Designing a minibinder against bacterial adenosylcobinamide kinase

Target sequence: MQLFIGGAWSGKRRAVTERFASPHWHSAYQGHALAEWPVAAASARCLVLEGWERWIAARLAGEADDDKLRQALSRELDTLNAWEAGQGREVVLIMLEMGRGIVPLSPEKRRLRDLNGWLAQDAAARCERVWYVRHGLYRSLKSPRE

Starting binder: SPEVTREDLDDVFDDLGSEVPLLEEEEVKEQVREAAKRKKYKGSVDRLIEVFLKVLEEVKNGND

Co-folded model of the target and the binder:
């Protein structure tokens, strides 16, 4: 899998479209639930999942145990990785970088920030390539050993 | 806007971080004013806030 991570207004979508021809977008910003991705994958070779911070936010009220939420998200990453192992398949993850700013947060928003940070770490550990996106540019943070 | 540049917006987003879409509008305005002070921004701060709020709405819709 490949991960594109960057702040708000960094150019993450553009970075993906420059590197991947005709990706199929599974986007929380378009109202798609995370669990619906297998339907999108039925006709896709390159699947892009974005808006993970919104999928996390949607689960906060229904689960007070952050370790359970983290584990559920990690299982989804593992299922995506297994799907990618099929012929001619690619999974691309777009994630928001949180925790760099100085803005104070409520307890619920701190849960979101912490879970998003753990998700980004867990995704980066599973991805063979990790790209940092900033100011409309992107650079490699992780690439396969050659 | 010819008054507010992409570089101005990039600088403010860098300073405030990615949690800014989670804030209420009045707190966003306050944070942009403080960022403008730290950056010694020379333009109209009211115009900067106006453009930033428009861009922030696009960010909330996934237009990164």
């Amino acid at each position: 899998m490949q991960l594109f991570i960057g702040g708000a207004w960094s150019g993450k979508r553009r970075a993906v479209t420059e590197r991947f021809a005709s990706p199929h977008w599974h986007s929380a910003y378009q109202g798609h639930a995370l669990a619906e991705w297998p339907v999108a994958a039925a006709s896709a070779r390159c699947l892009v999942l974005e808006g993970w911070e919104r999928w996390i936010a949607a689960r906060l009220a229904g689960e007070a145990d952050d370790d359970k939420l983290r584990q559920a998200l990690s299982r989804e990453l593992d299922t995506l990785n297994a799907w990618e192992a099929g012929q001619g398949r690619e999974v691309v993850l777009i994630m928001l970088e949180m925790g760099r700013g100085i803005v104070p947060l409520s307890p619920e928003k701190r849960r979101l920030r912490d879970l998003n940070g753990w998700l980004a770490q867990d995704a980066a550990a599973r991805c063979e390539r990790v790209w940092y996106v900033r100011h409309g540019l992107y650079r490699s943070l992780k690439s396969p050993r050659e | 806007s010819p008054e507010v540049t992409r570089e101005d917006l990039d600088d403010v987003f860098d300073d405030l971080g990615s949690e800014v879409p989670l804030l209420e509008e009045e707190e966003v305005k306050e944070q942009v004013r403080e960022a403008a002070k730290r950056k010694k921004y020379k333009g109209s701060v009211d115009r900067l806030i106006e453009v930033f709020l428009k861009v922030l709405e696009e960010v909330k819709n996934g237009n990164d």

All structures and binding outcomes here are computed predictions, not experimental findings.

1. Binder D10, in helix 1, rests against target H135, while binder L22, in helix 2, lies against target K109 and L112 and hydrogen-bonds through its backbone to K109. Weaker or stronger: the binder with D10I and L22A? Much weaker, by prediction, so the starting design remains the baseline. The mutant cannot be placed reliably on the target. Alanine may give up useful hydrophobic surface, but either mutation could be responsible.

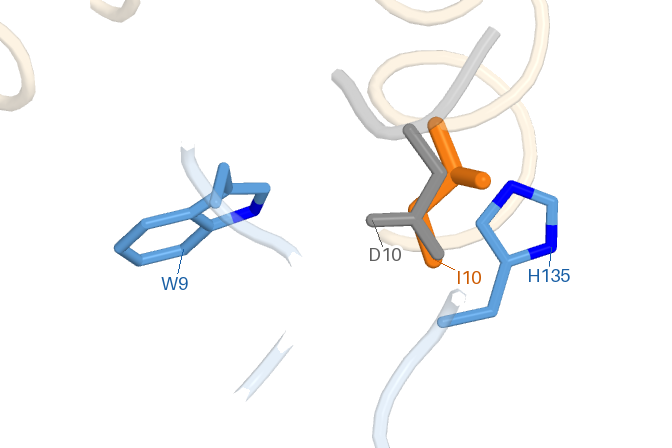
D10I overlaid on the earlier design's pose near target W9 and H135, with the old side chain gray, the new one orange and target residues blue. The close-ups each come from a single predicted structure, whose polar contacts are dashed; only those that persist from model to model count as bonds in the text.

2. Binder F13, in helix 1, sits against target A8 and W9. What verdict would you give F13W? Unfavourable; predicted binding goes down, and no dependable pose emerges. Tryptophan is still aromatic, but its larger ring system may fit poorly where phenylalanine lies.

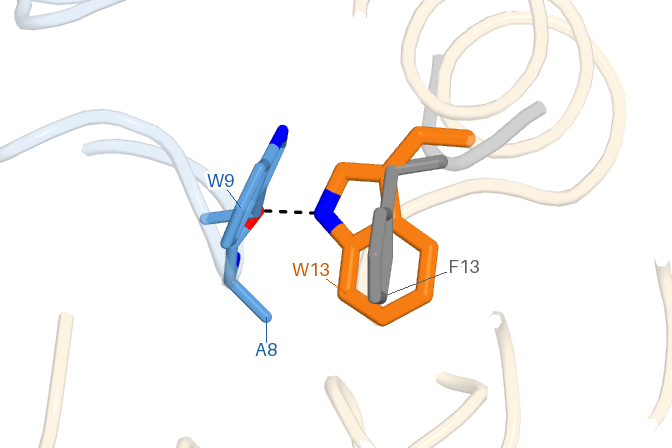
F13W beside target A8 and W9.

3. Binder D15, also in helix 1, only grazes target G101 and I102. Would D15E, together with F13Y at the A8 and W9 patch of the target, make the binder better? Probably not; it looks worse, and its placement is uncertain. Tyrosine's hydroxyl may be unwelcome on a nonpolar surface, though the longer acid could also contribute.

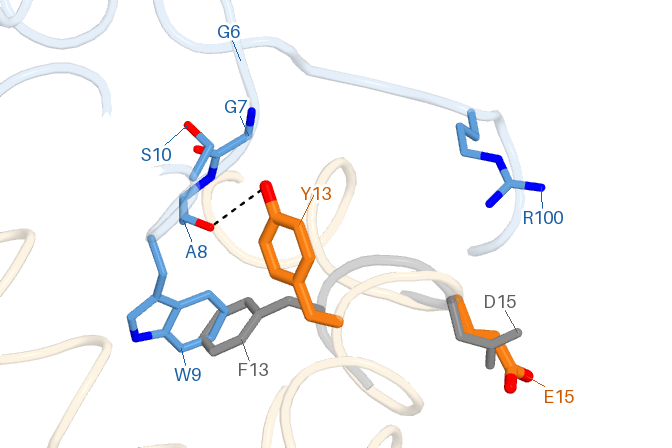
F13Y and D15E near target G7, A8, W9, S10 and R100.

4. Binder L23, in the loop after helix 2, leans on target V103. Would L23F, combined with F13S beside target A8 and W9, disrupt binding? Yes, severe disruption is predicted, with no trustworthy pose. Serine is too small and polar to replace a phenyl ring, which is a plausible cause, but L23F may share the blame.

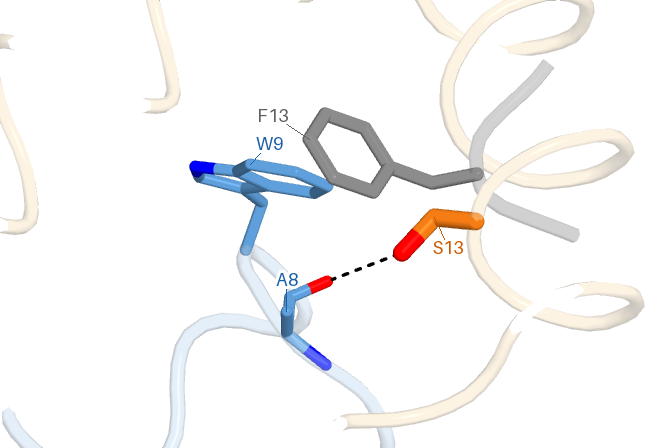
F13S beside target A8 and W9.

5. Binder R6, in helix 1, brushes target H135 and G136. Binder E19, in helix 2, lies against target M98 and L105 and hydrogen-bonds to the G99 backbone. Does the R6W and E19F mutant weaken or strengthen the association? It is predicted to weaken it, leaving the pose unresolved. Phenylalanine cannot make glutamate's side-chain hydrogen bonds, although the two mutations cannot be judged separately.

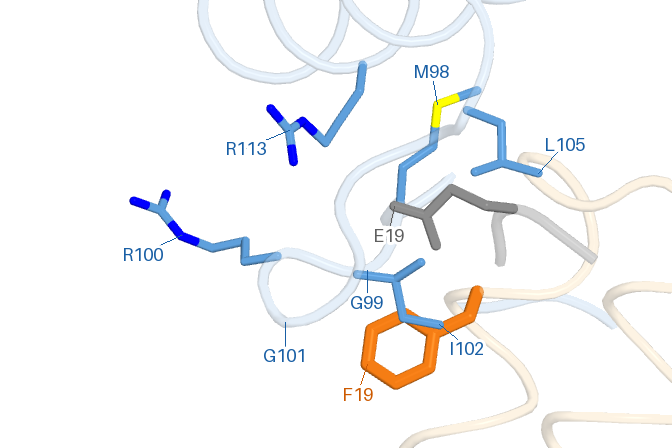
E19F among target M98, G99, R100, G101, I102, L105 and R113.

6. Near the binder's C terminus, N63 hydrogen-bonds to target R13. Would N63V, along with L23W at the contact with target V103, hurt how this binder sticks? Yes, it's predicted to hurt. There is no reliable pose to inspect, but valine lacks asparagine's hydrogen-bonding amide, and tryptophan may be too bulky for the loop.

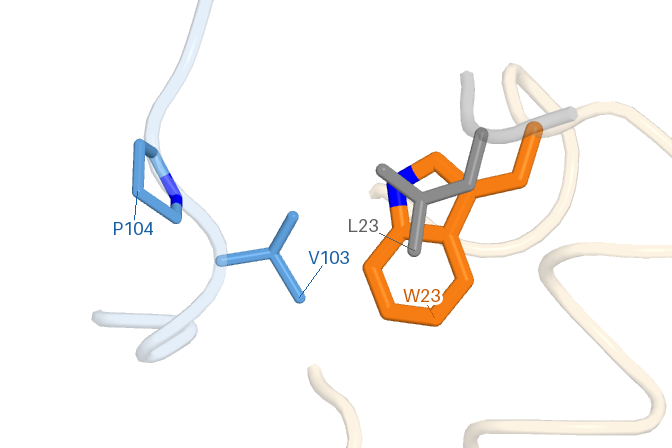
L23W near target V103 and P104.

7. Binder E34 and A35, in helix 3, make no lasting contact with the target. Weaker or stronger: the binder with E34K and A35F? Much stronger, by prediction, and this mutant becomes the baseline. Neither new residue makes lasting contact either, and binder S18 stops resting on target M98, so the contacts do not explain the gain. One or both mutations might steady the binder's own fold.

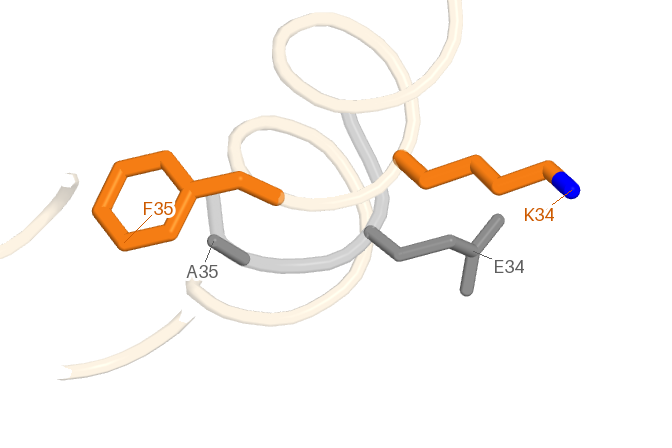
E34K and A35F, with no target residue close enough to draw.

8. Binder L16, in helix 1, rests on target V103, while binder E19 reaches target M98, G99 and L105. What verdict would you give L16F with E19D? Very unfavourable; predicted binding falls sharply. Binder F16 has no stable contact, and D19 turns to target G101 and V103, hydrogen-bonding to the G101 and I102 backbone. Binder S18 shifts from target A8 and L96 toward M98, G99 and R100. The shorter acid or the larger ring may pull this segment out of position, and the new hydrogen bonds do not appear to compensate.

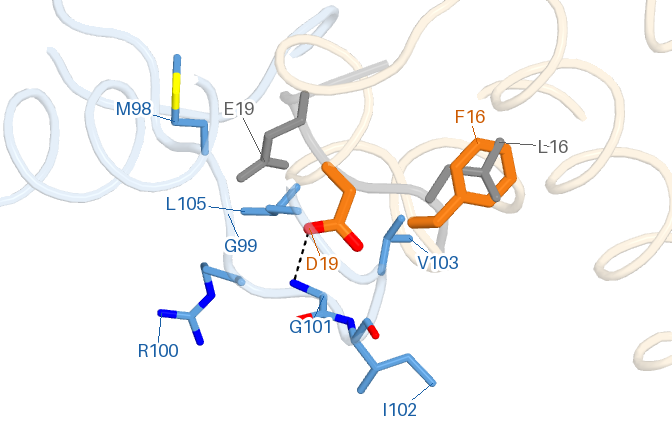
E19D and L16F along target M98 through V103, with L105.

9. Binder D14, in helix 1, forms a salt bridge with target R134 and a hydrogen bond with H135. Would D14E, plus L23G at the contact with target V103, make the binder better? Probably not; it looks far worse and has no convincing pose. Glutamate keeps the charge but may overreach its partners, while glycine removes a hydrophobic side chain and may loosen the loop. Either could account for the loss.

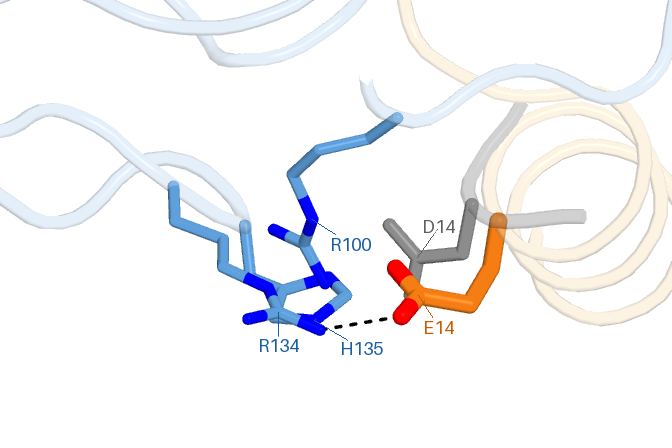
D14E near target R100, R134 and H135.

10. Binder F13 still covers target A8 and W9, and binder L23 still meets target V103. Would the conservative pair F13Y and L23I disrupt binding? Yes, the predicted loss is large, and the mutant finds no dependable placement. Both mutants containing F13Y fare poorly, which casts suspicion on the hydroxyl, though neither tests it alone.

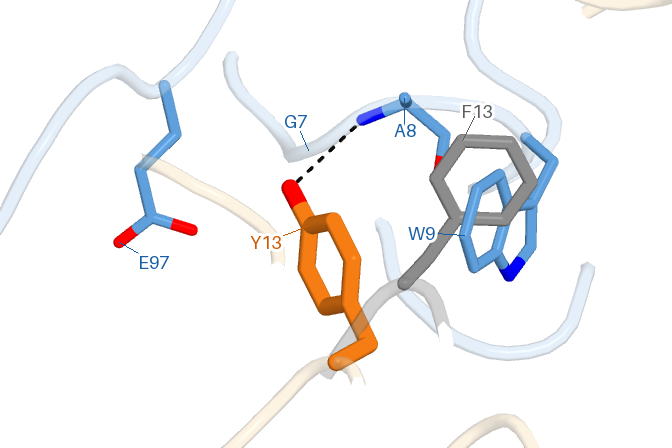
F13Y near target G7, A8, W9 and E97.

11. Binder N61, in helix 4, lightly touches target R13 and Y29, and binder D10 rests on target H135. Does the D10Q and N61Q mutant weaken or strengthen the association? It is predicted to do neither, so the baseline stays. Binder Q10 reaches target W9 as well as H135, Q61 remains peripheral, and binder L16 gains a backbone hydrogen bond with target I102. Extra contacts evidently need not improve a prediction.

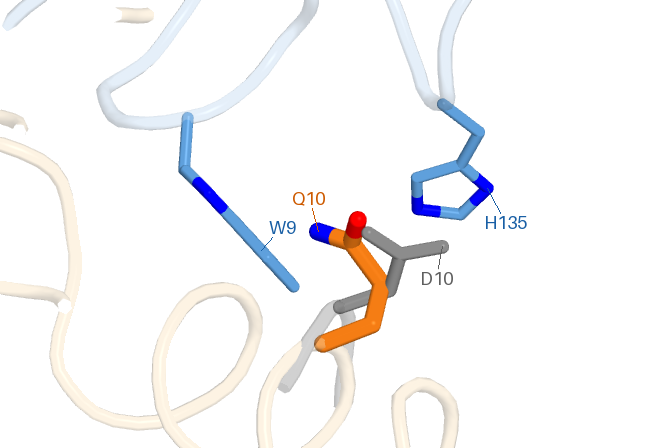
D10Q beside target W9 and H135.

12. Binder P21, in helix 2, has no persistent contact with the target. Would P21L hurt how this binder sticks? No, it should help, actually, and it joins the baseline. The leucine settles against target A8 and L96. Binder E19 gains contact with target V103, and binder L22 and D64 hydrogen-bond to target K109 and W9 respectively, although some contacts elsewhere lapse, including that of binder N63 with target R13. Leucine probably helps by covering a nonpolar patch, and replacing proline may also favour the helix.

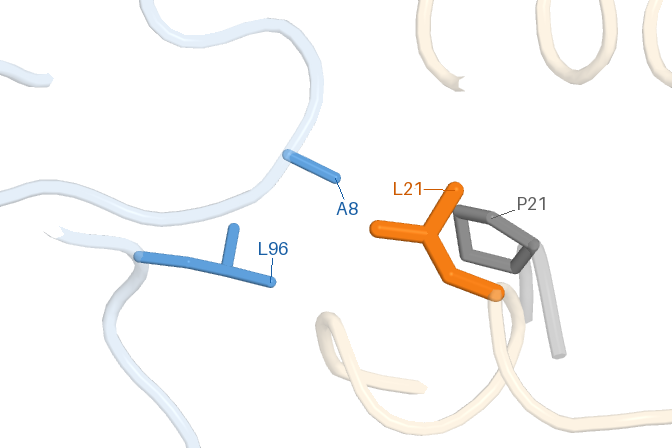
P21L beside target A8 and L96.

13. In the current baseline, binder R6 lies against target W9 and hydrogen-bonds to its backbone. Weaker or stronger: the binder with R6V? Neither, by prediction, and the mutation is not kept. Valine loses the hydrogen bond but still touches target W9, as binder L9 and D10 now do too. That added packing may offset the loss.

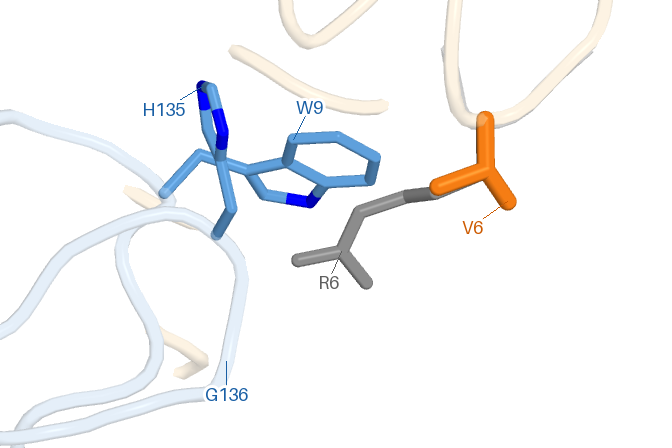
R6V near target W9, H135 and G136.

14. Binder L9, in helix 1, skims target W9. Binder S18, in helix 2, hydrogen-bonds to the backbone of target A8 and E97 and rests on L96. What verdict would you give L9Y with S18R? Very unfavourable; predicted binding drops steeply, with no credible pose. Arginine probably cannot fit where a small hydroxyl tucks against the target's backbone, though the tyrosine may also interfere.

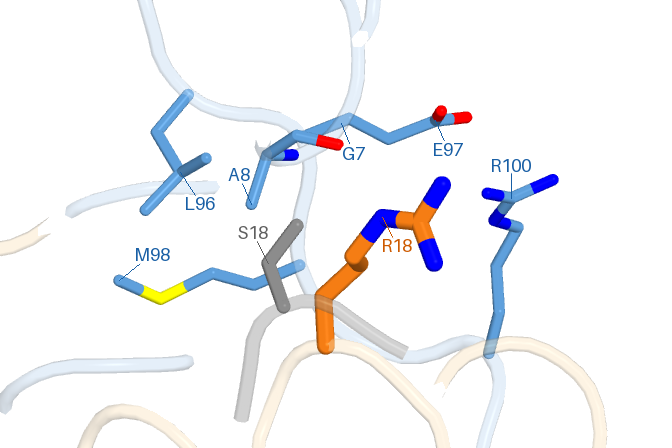
S18R among target G7, A8, L96, E97, M98 and R100.

15. Binder E19 now lies against target M98, V103 and L105, still hydrogen-bonding to the G99 backbone. Would E19K make the binder better? Probably not; it looks far worse. Lysine makes new hydrogen bonds to the backbone of target M98, R100, G101 and V103, but loses the one to G99 and brings its positive charge close to target R113. Binder S18 also slips off target L96. Repulsion is a likely contributor, though the poor showing of the E19D mutant suggests that length may matter as well as charge.

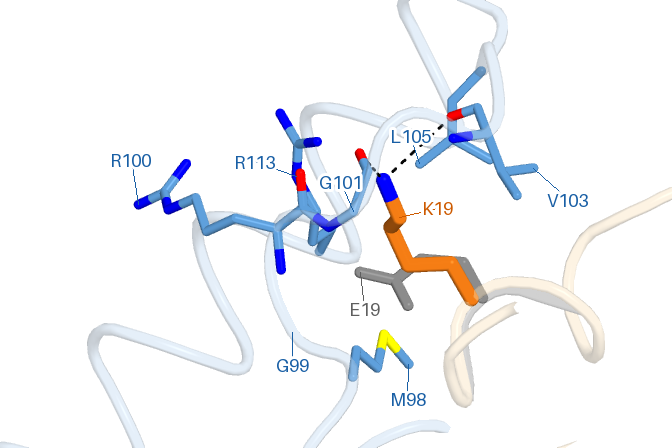
E19K near target M98, G99, R100, G101, V103, L105 and R113.

16. Binder D10 rests on target H135, and binder N61 now grazes target Y29 and R54. Would D10E with N61Q disrupt binding? No, it is predicted to enhance binding, and both mutations enter the baseline. Binder E10 spans target W9 and H135, while Q61 only brushes Y29. Binder L9 closes onto target W9, and binder L16 gains a backbone hydrogen bond with target I102. Glutamine at position 10 had similar reach without a predicted gain, so the negative charge may matter, but that mutant also lacked P21L, leaving the comparison uncertain.

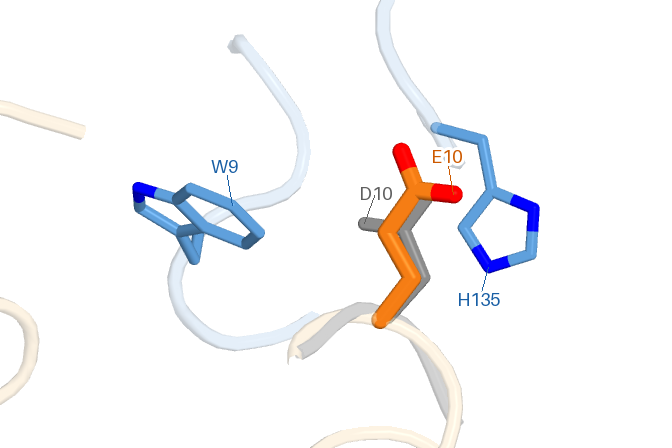
D10E beside target W9 and H135.

17. Binder D46, in helix 4, makes no regular contact with the target. Does D46N weaken or strengthen the association? Neither, as modelled, and the baseline stands. The asparagine also stays clear of the target, and although binder N63 regains its hydrogen bond to target R13, this distant charge seems to matter little.

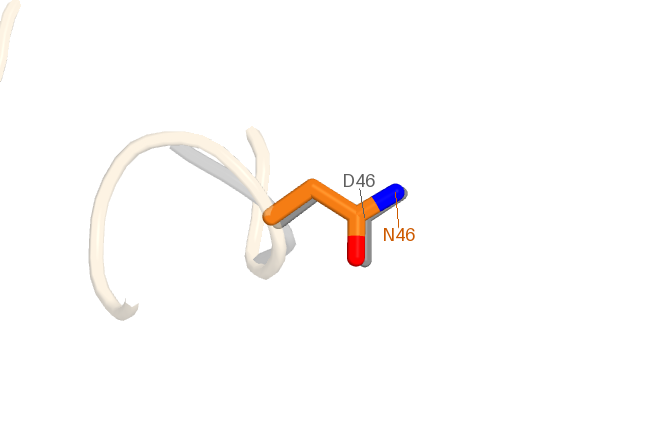
D46N, with no target residue close enough to draw.

18. Binder D14 pairs with target R134 and H135, while binder S18 nestles against target A8, L96 and E97. Would D14N with S18Y hurt how this binder sticks? Yes, it's predicted to hurt badly, and no reliable pose remains. Asparagine cannot form the salt bridge, and tyrosine probably crowds the space serine occupied, but their separate costs are unknown.

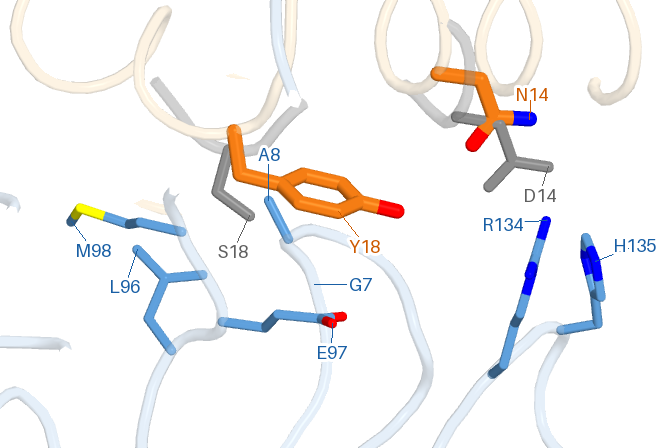
S18Y and D14N near target G7, A8, L96, E97, M98, R134 and H135.

The best design overall is the mutant from trial 16, carrying D10E, P21L, E34K, A35F and N61Q. It is predicted to bind far better than the starting design, with a confidently modelled interface.

Final binder: SPEVTREDLEDVFDDLGSEVLLLEEEEVKEQVRKFAKRKKYKGSVDRLIEVFLKVLEEVKQGND

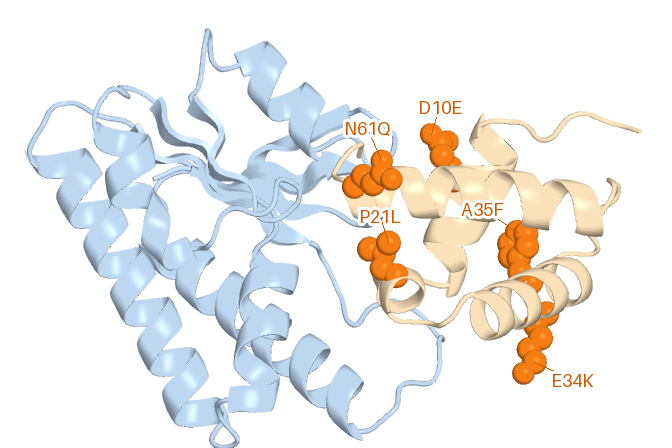
The whole final complex, with the target pale blue, the binder pale orange and side chains that differ from the start as orange spheres.

The predictions favour a binder that surrounds target W9, using F13 together with R6, L9, E10, V55 and V59. Phenylalanine looks best at binder position 13, where even tryptophan lowers predicted binding, whereas position 6 tolerates valine. They also favour hydrophobic cover from binder leucines: L21 on target A8 and L96, L22 on target M98, L105, K109 and L112, and L16 and L23 on target V103.

The favoured polar contacts appear to depend on size as well as charge. Binder D14 supplies a short acid for target R134 and H135, S18 a small hydroxyl for the backbone of target A8 and E97, and E19 a longer acid for the target's G99 backbone. At the binder's tail, D64 forms a salt bridge with target K12. Away from the interface, K34 and F35 are worth keeping as a pair, since they bring a large predicted gain.

The clearest thing to avoid is a positive charge at binder position 19, close to target R113. The predictions also discourage bulky residues at binder position 18 and replacements for D14 or L23, although those warnings rest entirely on paired mutations.